Researcher: The target is the RNase III domain of Ribonuclease 3 from Carboxydothermus hydrogenoformans. Its site is a mostly helical surface, and the binder is an antibody Fv.

Target sequence: LISLEKILGFNFNNPSILLSAITHPSYAFEHPEEGIEHNERLEFLGDAVLELFISDYLFRTFPQKSEGDLTKLRSRLVCAESLYELAFKINLDKFLRLGKGEFKAGGNQRMSNLANAVEAVIGAVYFDCG

Starting design: VH: QVQLQESGPGLVKPSETLSLTCTVSGFSLDDYYLHWVRQAPGKGLEWLGVILGEIILGYNTPFTSRLTISVDTSKNQFSLKLSSVTAADTAVYYCARSEAVVFDHWGQGTLVTVSS VL: EIVLTQSPDFQSVTPKEKVTITCRASQSVGGRLHWYQQKPDQSPKLLIKHADELESGIPSRFSGSGSGTDFTLTINSLEAEDAATYYCQQYNGFISTFGQGTKLEIK

Computed backbone of the complex, before any changes:
């Protein structure tokens, strides 16, 4: 967790929130004794947070672009492919906690798992600041 | 038809800034990742950086202090500036696009020689 | 940085033979390894994406295989027009690297 906080440039007030963000449902299912929530609710929150932050950034940075142009660009920036690459940039593939079966199936390299985890981390950062 | 075309001066003096432009047609600049790649004479391909919709997503590490990539959507162009050049920067420079992780269309390349 | 090392650097080949080129990654890239052909004085051309997916319009004599760190490009029944330099490429976290290249010449 400390290594991931350093990569993110953010120190969590409640580190268990970051742990939840990197916990895939398969891991949580296999380890009920840990009491840690998987990342799906944080992903839900993070999706909205990401949309807002990218929209705010694009609106302020490109006052000359039309709404249609802004919407198209936002769509490309927040798509699964872009988030997948961002996951590798922050080494999230090395921190994602997966159940044994999911890991053996290559889950630490799967686009949906990594893109969802990026959104969950964004949700976690937002919630912890809150 | 998708086309990319590099243009710019073929000769640049040491310590100056190399400046190139890629003019595109057949696609919207905002829909694709846009890349610069170079190839020194007789050498292999060296990726330089990537931009999406005026947002720089990454530069090759040795170039982070010298390289700027920018986009002008009104002219269907994106550009490369490489500052403080030396003879080691002599190369054919290519622009390319990708939808995701592969470079599916390339420009024809332009040779830039760094010489006194 | 992920370093890609190709083998061989150079190979003199006879038409109609099978040719194999390898690419080794310094760390696992999963299936995210791609192959390009570059003929003299031309820009690179995409051949194989995602280790084994043939790009549209590329002859079926080209194929790719591998995962993790070890990848192979195969040309079944080489043709004279296949004389070129071949590069592997990976793209990870918005950072791309290329192998050093493998030059094929016709005997």
């Amino acid at each position: 967790l400390i290594s991931l906080e350093k990569i993110l440039g953010f120190n969590f007030n409640n580190p268990s929130i970051l742990l939840s963000a990197i916990t895939h449902p398969s891991y949580a299912f296999e380890h009920p004794e840990e009491g840690i929530e998987h990342n799906e609710r944080l992903e839900f929150l993070g999706d909205a947070v990401l949309e807002l932050f990218i929209s705010d950034y694009l609106f302020r940075t490109f006052p000359q672009k039309s709404e249609g142009d802004l919407t198209k660009l936002r769509s490309r920036l927040v798509c699964a492919e872009s988030l997948y690459e961002l996951a590798f940039k922050i080494n999230l593939d090395k921190f994602l906690r997966l159940g044994k079966g999911e890991f053996k199936a290559g889950g630490n390299q799967r686009m949906s798992n990594l893109a969802n985890a990026v959104e969950a981390v964004i949700g976690a950062v937002y919630f912890d600041c809150g | 038809q998708v086309q990319l075309q590099e243009s710019g001066p073929g000769l640049v003096k040491p310590s100056e800034t190399l400046s190139l432009t890629c003019t595109v047609s057949g696609f919207s600049l905002d829909d694709y990742y846009l890349h610069w790649v170079r190839q020194a004479p007789g050498k292999g391909l060296e990726w330089l950086g990537v931009i999406l919709g005026e947002i720089i997503l990454g530069y090759n590490t040795p170039f982070t202090s010298r390289l700027t990539i920018s986009v002008d959507t009104s002219k269907n162009q994106f550009s490369l500036k490489l500052s403080s050049v030396t003879a080691a920067d002599t190369a054919v420079y290519y622009c390319a696009r990708s939808e995701a992780v592969v470079f599916d269309h390339w420009g024809q390349g332009t040779l830039v020689t760094v010489s006194s | 940085e992920i370093v890609l090392t190709q083998s061989p650097d150079f190979q003199s080949v006879t038409p109609k033979e099978k040719v194999t080129i390898t690419c080794r990654a310094s760390q696992s890239v999963g299936g995210r390894l791609h192959w390009y052909q570059q003929k003299p004085d031309q820009s690179p051309k995409l051949l194989i994406k995602h280790a084994d997916e043939l790009e549209s319009g590329i002859p079926s004599r080209f194929s790719g295989s591998g995962s993790g760190t070890d990848f192979t490009l195969t040309i079944n029944s080489l043709e004279a027009e296949d004389a070129a330099t071949y590069y592997c490429q990976q793209y990870n976290g918005f950072i791309s690297t290329f192998g050093q290249g493998t030059k094929l010449e016709i005997k």

Modeller: All structures and shifts in binding here are computed, with none measured. Numbering runs sequentially along each chain. Binder residues are marked heavy or light, and the rest belong to the target. Each step is compared with the baseline, the best design so far.

Researcher: What does heavy L52V do in CDR-H2?

Modeller: It ranks lower. Heavy Leu52 rests against target Arg76 and Leu77, whereas the valine variant cannot be placed reliably. The shorter side chain may fail to reach that patch, so leucine stays.

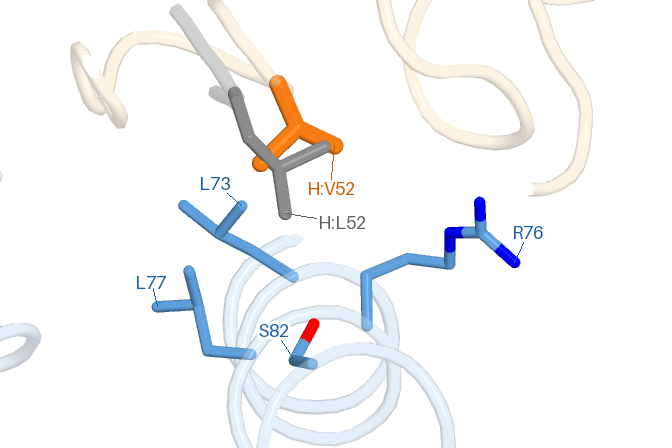
Heavy L52V near target Leu73, Arg76, Leu77 and Ser82, with the old side chain gray, the new one orange and target residues blue. Here and below, any dashes link polar atoms that lie close in one sampled model; a bond that most other predictions lack is treated as absent in the text.

Researcher: And heavy Y33Q + E99N?

Modeller: Predicted binding is far weaker. In the baseline, heavy Tyr33 in CDR-H1 hydrogen-bonds to Ser82, and heavy Glu99 in CDR-H3 has a backbone hydrogen bond with Arg76. The variant's pose is uncertain, and neither change can be blamed alone. Both are dropped.

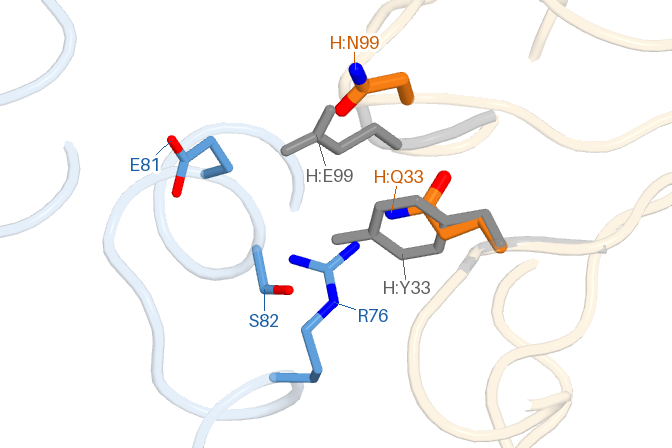
Heavy Y33Q + E99N laid onto the baseline pose, with target Arg76, Glu81 and Ser82.

Researcher: How does light N92D fare in CDR-L3?

Modeller: It is predicted to be very damaging. Light Asn92 lies against Phe88, and with aspartate no dependable pose emerges. The two side chains are similar in size, so the likely problem is a new negative charge near target Glu85.

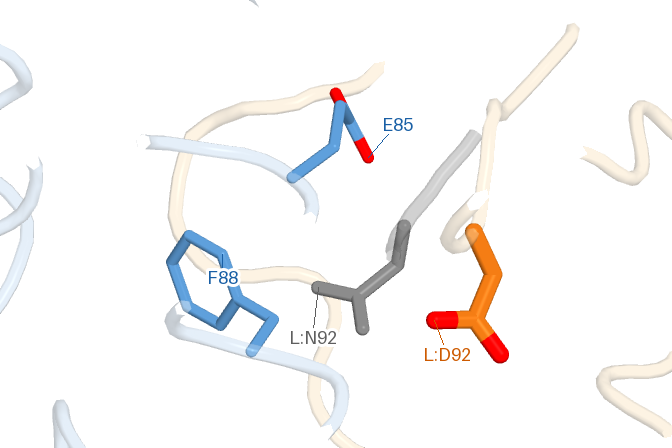
Light N92D with target Glu85 and Phe88.

Researcher: What about heavy Y33K?

Modeller: This change is predicted to diminish binding. Heavy Tyr33 reaches Ser82 with a hydrogen bond, but the lysine's contacts cannot be assigned with confidence. A flexible, charged chain may be a poor substitute for the rigid ring. The start remains the baseline.

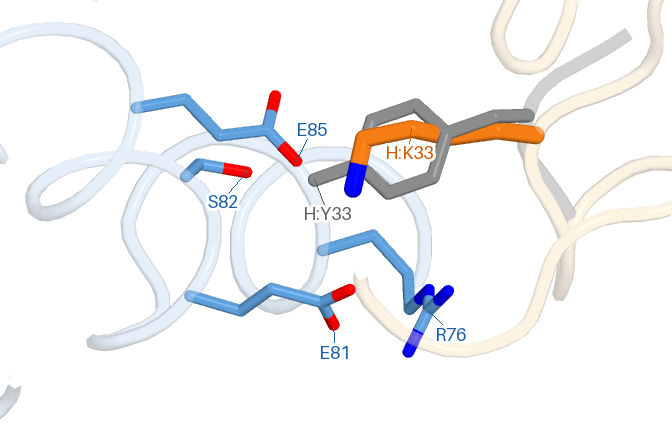
Heavy Y33K with target Arg76, Glu81, Ser82 and Glu85.

Researcher: What comes of heavy V101L + light N92R?

Modeller: The pair ranks higher and becomes the baseline. In CDR-H3, heavy Val101 only grazes Glu85, while the longer leucine settles against it. Light Arg92 keeps the contact with Phe88 and adds a hydrogen bond to Gln109, in a target loop. Extra reach plausibly helps, though this step cannot separate the two contributions.

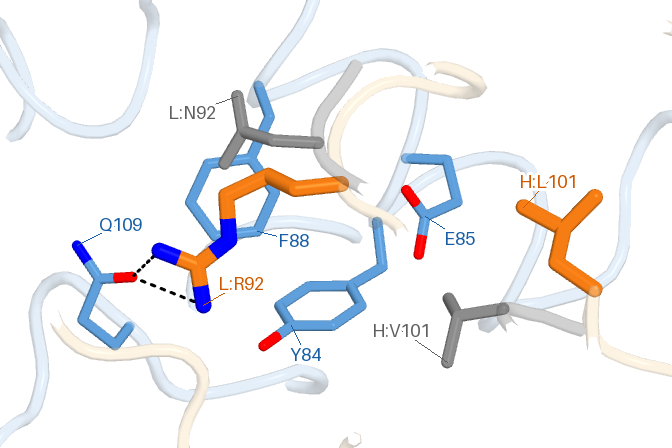
Heavy V101L + light N92R with target Tyr84, Glu85, Phe88 and Gln109.

Researcher: And heavy E54G, in CDR-H2?

Modeller: Predicted binding is stronger, so glycine is carried forward. Heavy Glu54 lies against Phe62 and forms a salt bridge with Lys65, whereas glycine hardly meets Phe62. Those losses do not explain the gain. Perhaps glycine lets the loop adopt a more comfortable shape.

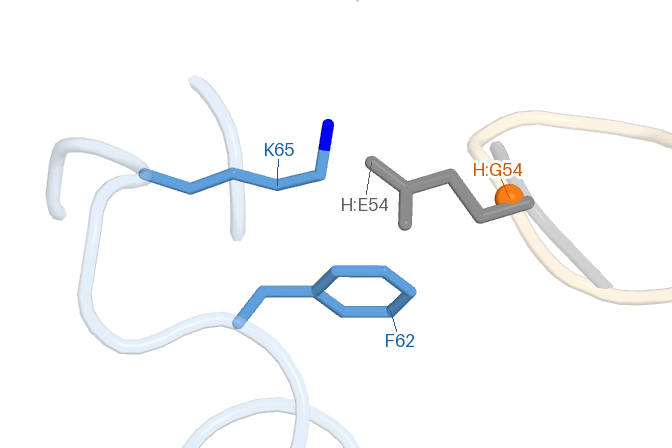
Heavy E54G with target Phe62 and Lys65.

Researcher: What does heavy L57E do in the same loop?

Modeller: It ranks far lower, and leucine stays. Heavy Leu57 has a backbone hydrogen bond with Lys89, which glutamate only brushes, despite their opposite charges. The backbone bond between heavy Glu99 and Arg76 also disappears, suggesting that the fit shifts beyond this loop.

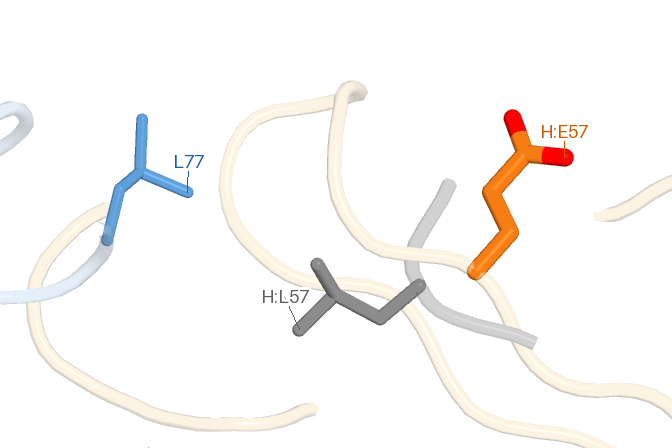
Heavy L57E with target Leu77.

Researcher: How about heavy A100F, in CDR-H3?

Modeller: It is predicted to boost binding and joins the baseline. Heavy Ala100 has no consistent contact with the target, while phenylalanine lies against Glu81 and Glu85. Glutamates have nonpolar carbons beneath their charged tips, and the ring probably benefits from covering them.

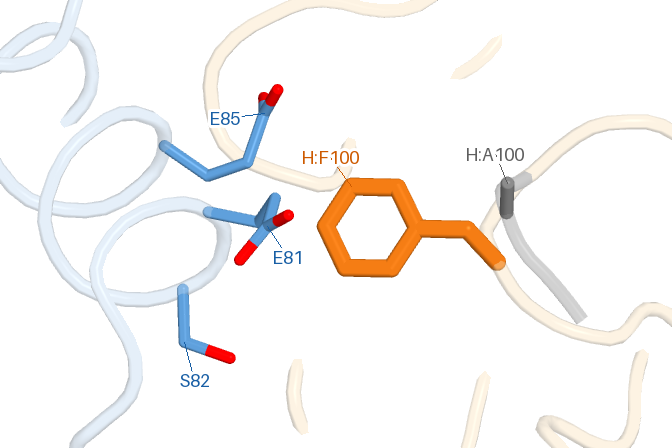
Heavy A100F with target Glu81, Ser82 and Glu85.

Researcher: What happens with light G93D, in CDR-L3?

Modeller: Predicted binding is much weaker, so glycine is retained. Light Gly93 makes a backbone hydrogen bond to Glu85, and the aspartate variant has no trustworthy placement. An added side chain could crowd this spot, and its charge could repel Glu85.

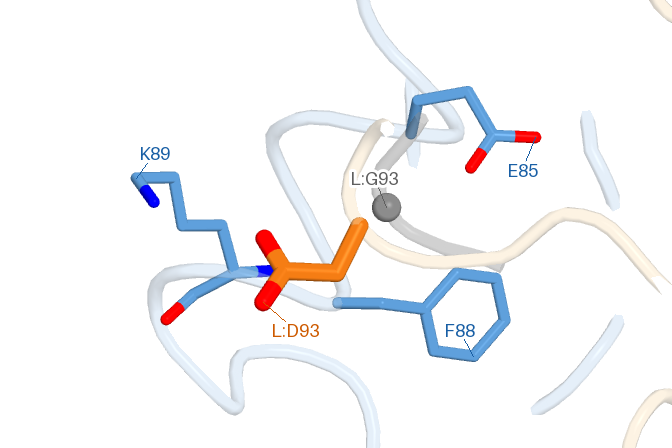
Light G93D with target Glu85, Phe88 and Lys89.

Researcher: And heavy D31N, in CDR-H1?

Modeller: It ranks about level with the baseline, which stands. Asparagine loses the salt bridge to Lys72 but keeps the backbone hydrogen bond with Arg76. Elsewhere, heavy Leu52 moves from Arg76 to Leu77 and heavy Ile55 leaves Phe62, while heavy Asp30 gains packing against Lys65 and heavy Phe100 against Ser82. The bridge seems either dispensable or offset by these shifts.

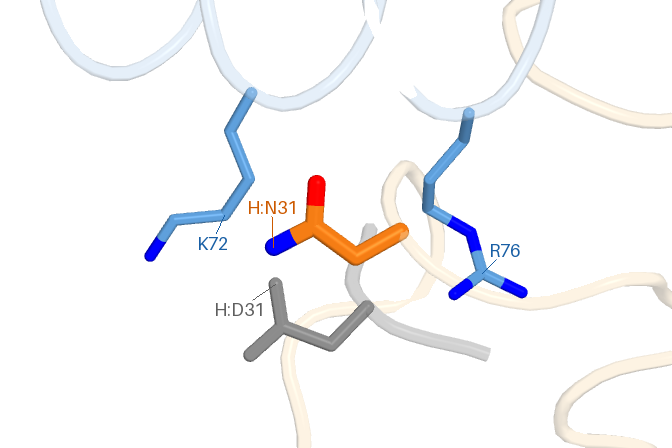
Heavy D31N with target Lys72 and Arg76.

Researcher: What does heavy G54E do on this baseline?

Modeller: It is predicted to be damaging, so glycine stays. Glutamate regains its contact with Phe62 and its salt bridge to Lys65, but heavy Ile55 loses its own contact with Phe62. That neighboring hydrophobic packing may be worth more than the bridge.

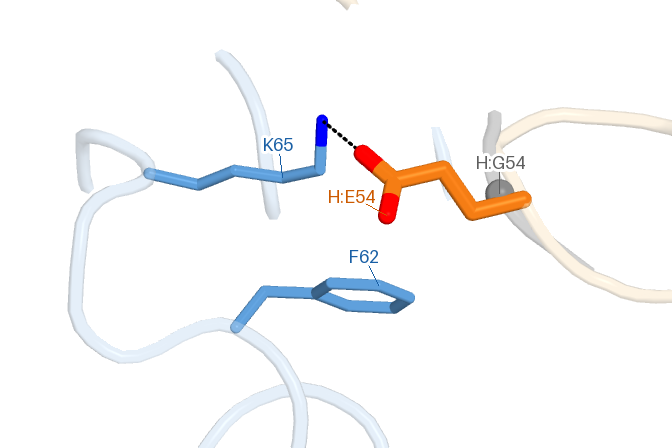
Heavy G54E with target Phe62 and Lys65.

Researcher: What about heavy G54I + light Y91H?

Modeller: Together they rank lower, and neither is kept. Isoleucine lies against Thr61 and Phe62, where glycine offers little contact. In CDR-L3, histidine hydrogen-bonds to Glu85 in place of the tyrosine's packing. Heavy Leu52 gains Leu77 and light Phe94 gains Leu86, but heavy Ile55 loses Phe62, and Glu85 loses both its packing with heavy Phe100 and its salt bridge with light Arg32. The losses may outweigh the gains, though neither change is isolated.

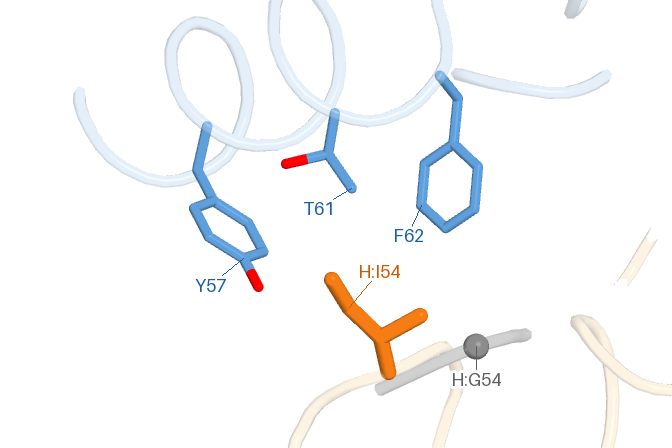
Heavy G54I with target Tyr57, Thr61 and Phe62.

Researcher: How does heavy D31E fare?

Modeller: It is predicted to be tolerated, with no clear gain, so aspartate remains. The longer acid preserves both the Lys72 salt bridge and the Arg76 backbone bond, which may explain the tie. Heavy Leu52 loses contact with Arg76 at no evident cost.

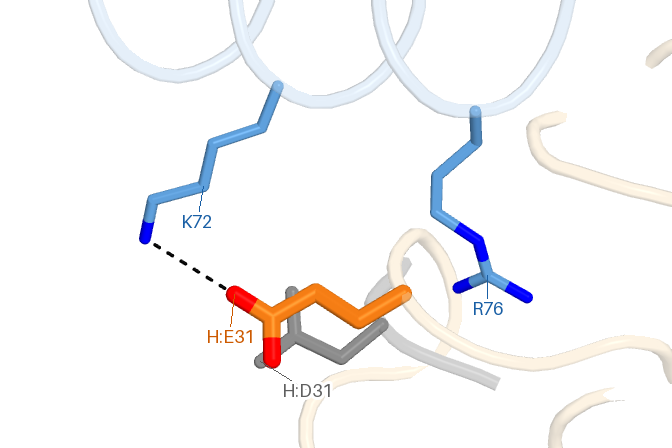
Heavy D31E with target Lys72 and Arg76.

Researcher: And the neighboring change, heavy Y32L?

Modeller: Predicted binding is essentially unchanged, and the baseline holds. Tyrosine and leucine both merely skim Arg76, so the ring probably adds little to the interface. Heavy Leu52 again slips off Arg76.

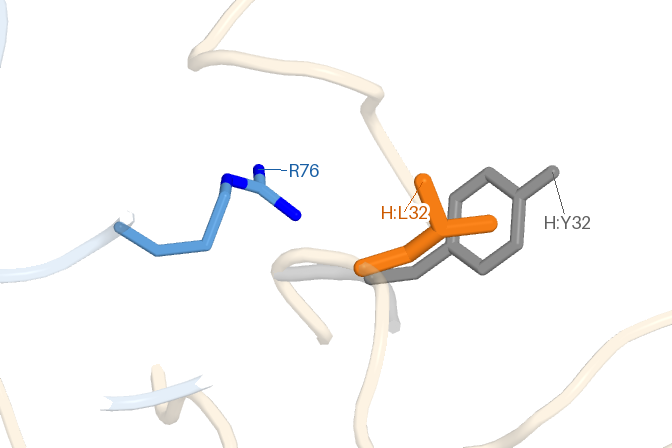
Heavy Y32L with target Arg76.

Researcher: Which design ranks highest overall?

Modeller: The one carrying heavy E54G + A100F + V101L and light N92R. It ranks far higher than the start, and its interface is predicted with confidence.

Final design: VH: QVQLQESGPGLVKPSETLSLTCTVSGFSLDDYYLHWVRQAPGKGLEWLGVILGGIILGYNTPFTSRLTISVDTSKNQFSLKLSSVTAADTAVYYCARSEFLVFDHWGQGTLVTVSS VL: EIVLTQSPDFQSVTPKEKVTITCRASQSVGGRLHWYQQKPDQSPKLLIKHADELESGIPSRFSGSGSGTDFTLTINSLEAEDAATYYCQQYRGFISTFGQGTKLEIK

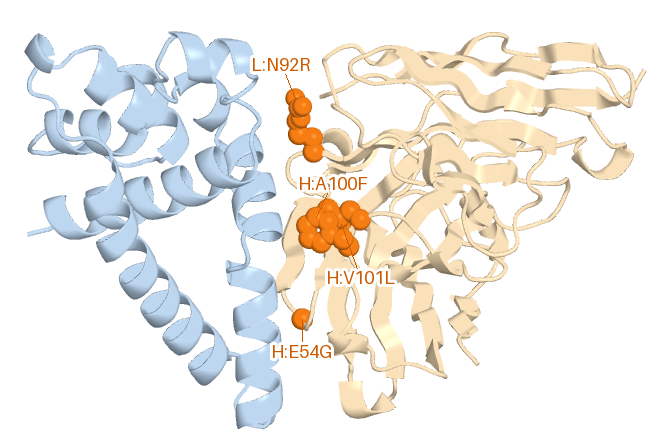
The whole final complex, with the target pale blue, the binder pale orange and side chains that differ from the start as orange spheres.

Researcher: What does this target want from a binder?

Modeller: The predictions favor surrounding target Glu85 with large side chains: heavy Phe100 and Leu101, and light Tyr91 and Phe94. Light Arg32 supplies the opposite charge and light Gly93 a backbone bond, while the long light Arg92 covers Phe88. Hydrophobic heavy Leu52 and Ile55 cover the patch formed by Tyr57, Phe62, Leu73, Arg76 and Leu77. Backbone bonds tie heavy Asp31 and Glu99 to Arg76, and heavy Leu57 to Lys89.

They also favor glycine over glutamate at heavy 54, leucine over valine at heavy 52, and tyrosine over lysine at heavy 33. Acids at heavy 30 and 31 pair with Lys65 and Lys72, though heavy 31 allows some variation, as does heavy 32. They argue against aspartate at light 92 or 93, against glutamate at heavy 57, and against assuming that an extra salt bridge improves a design.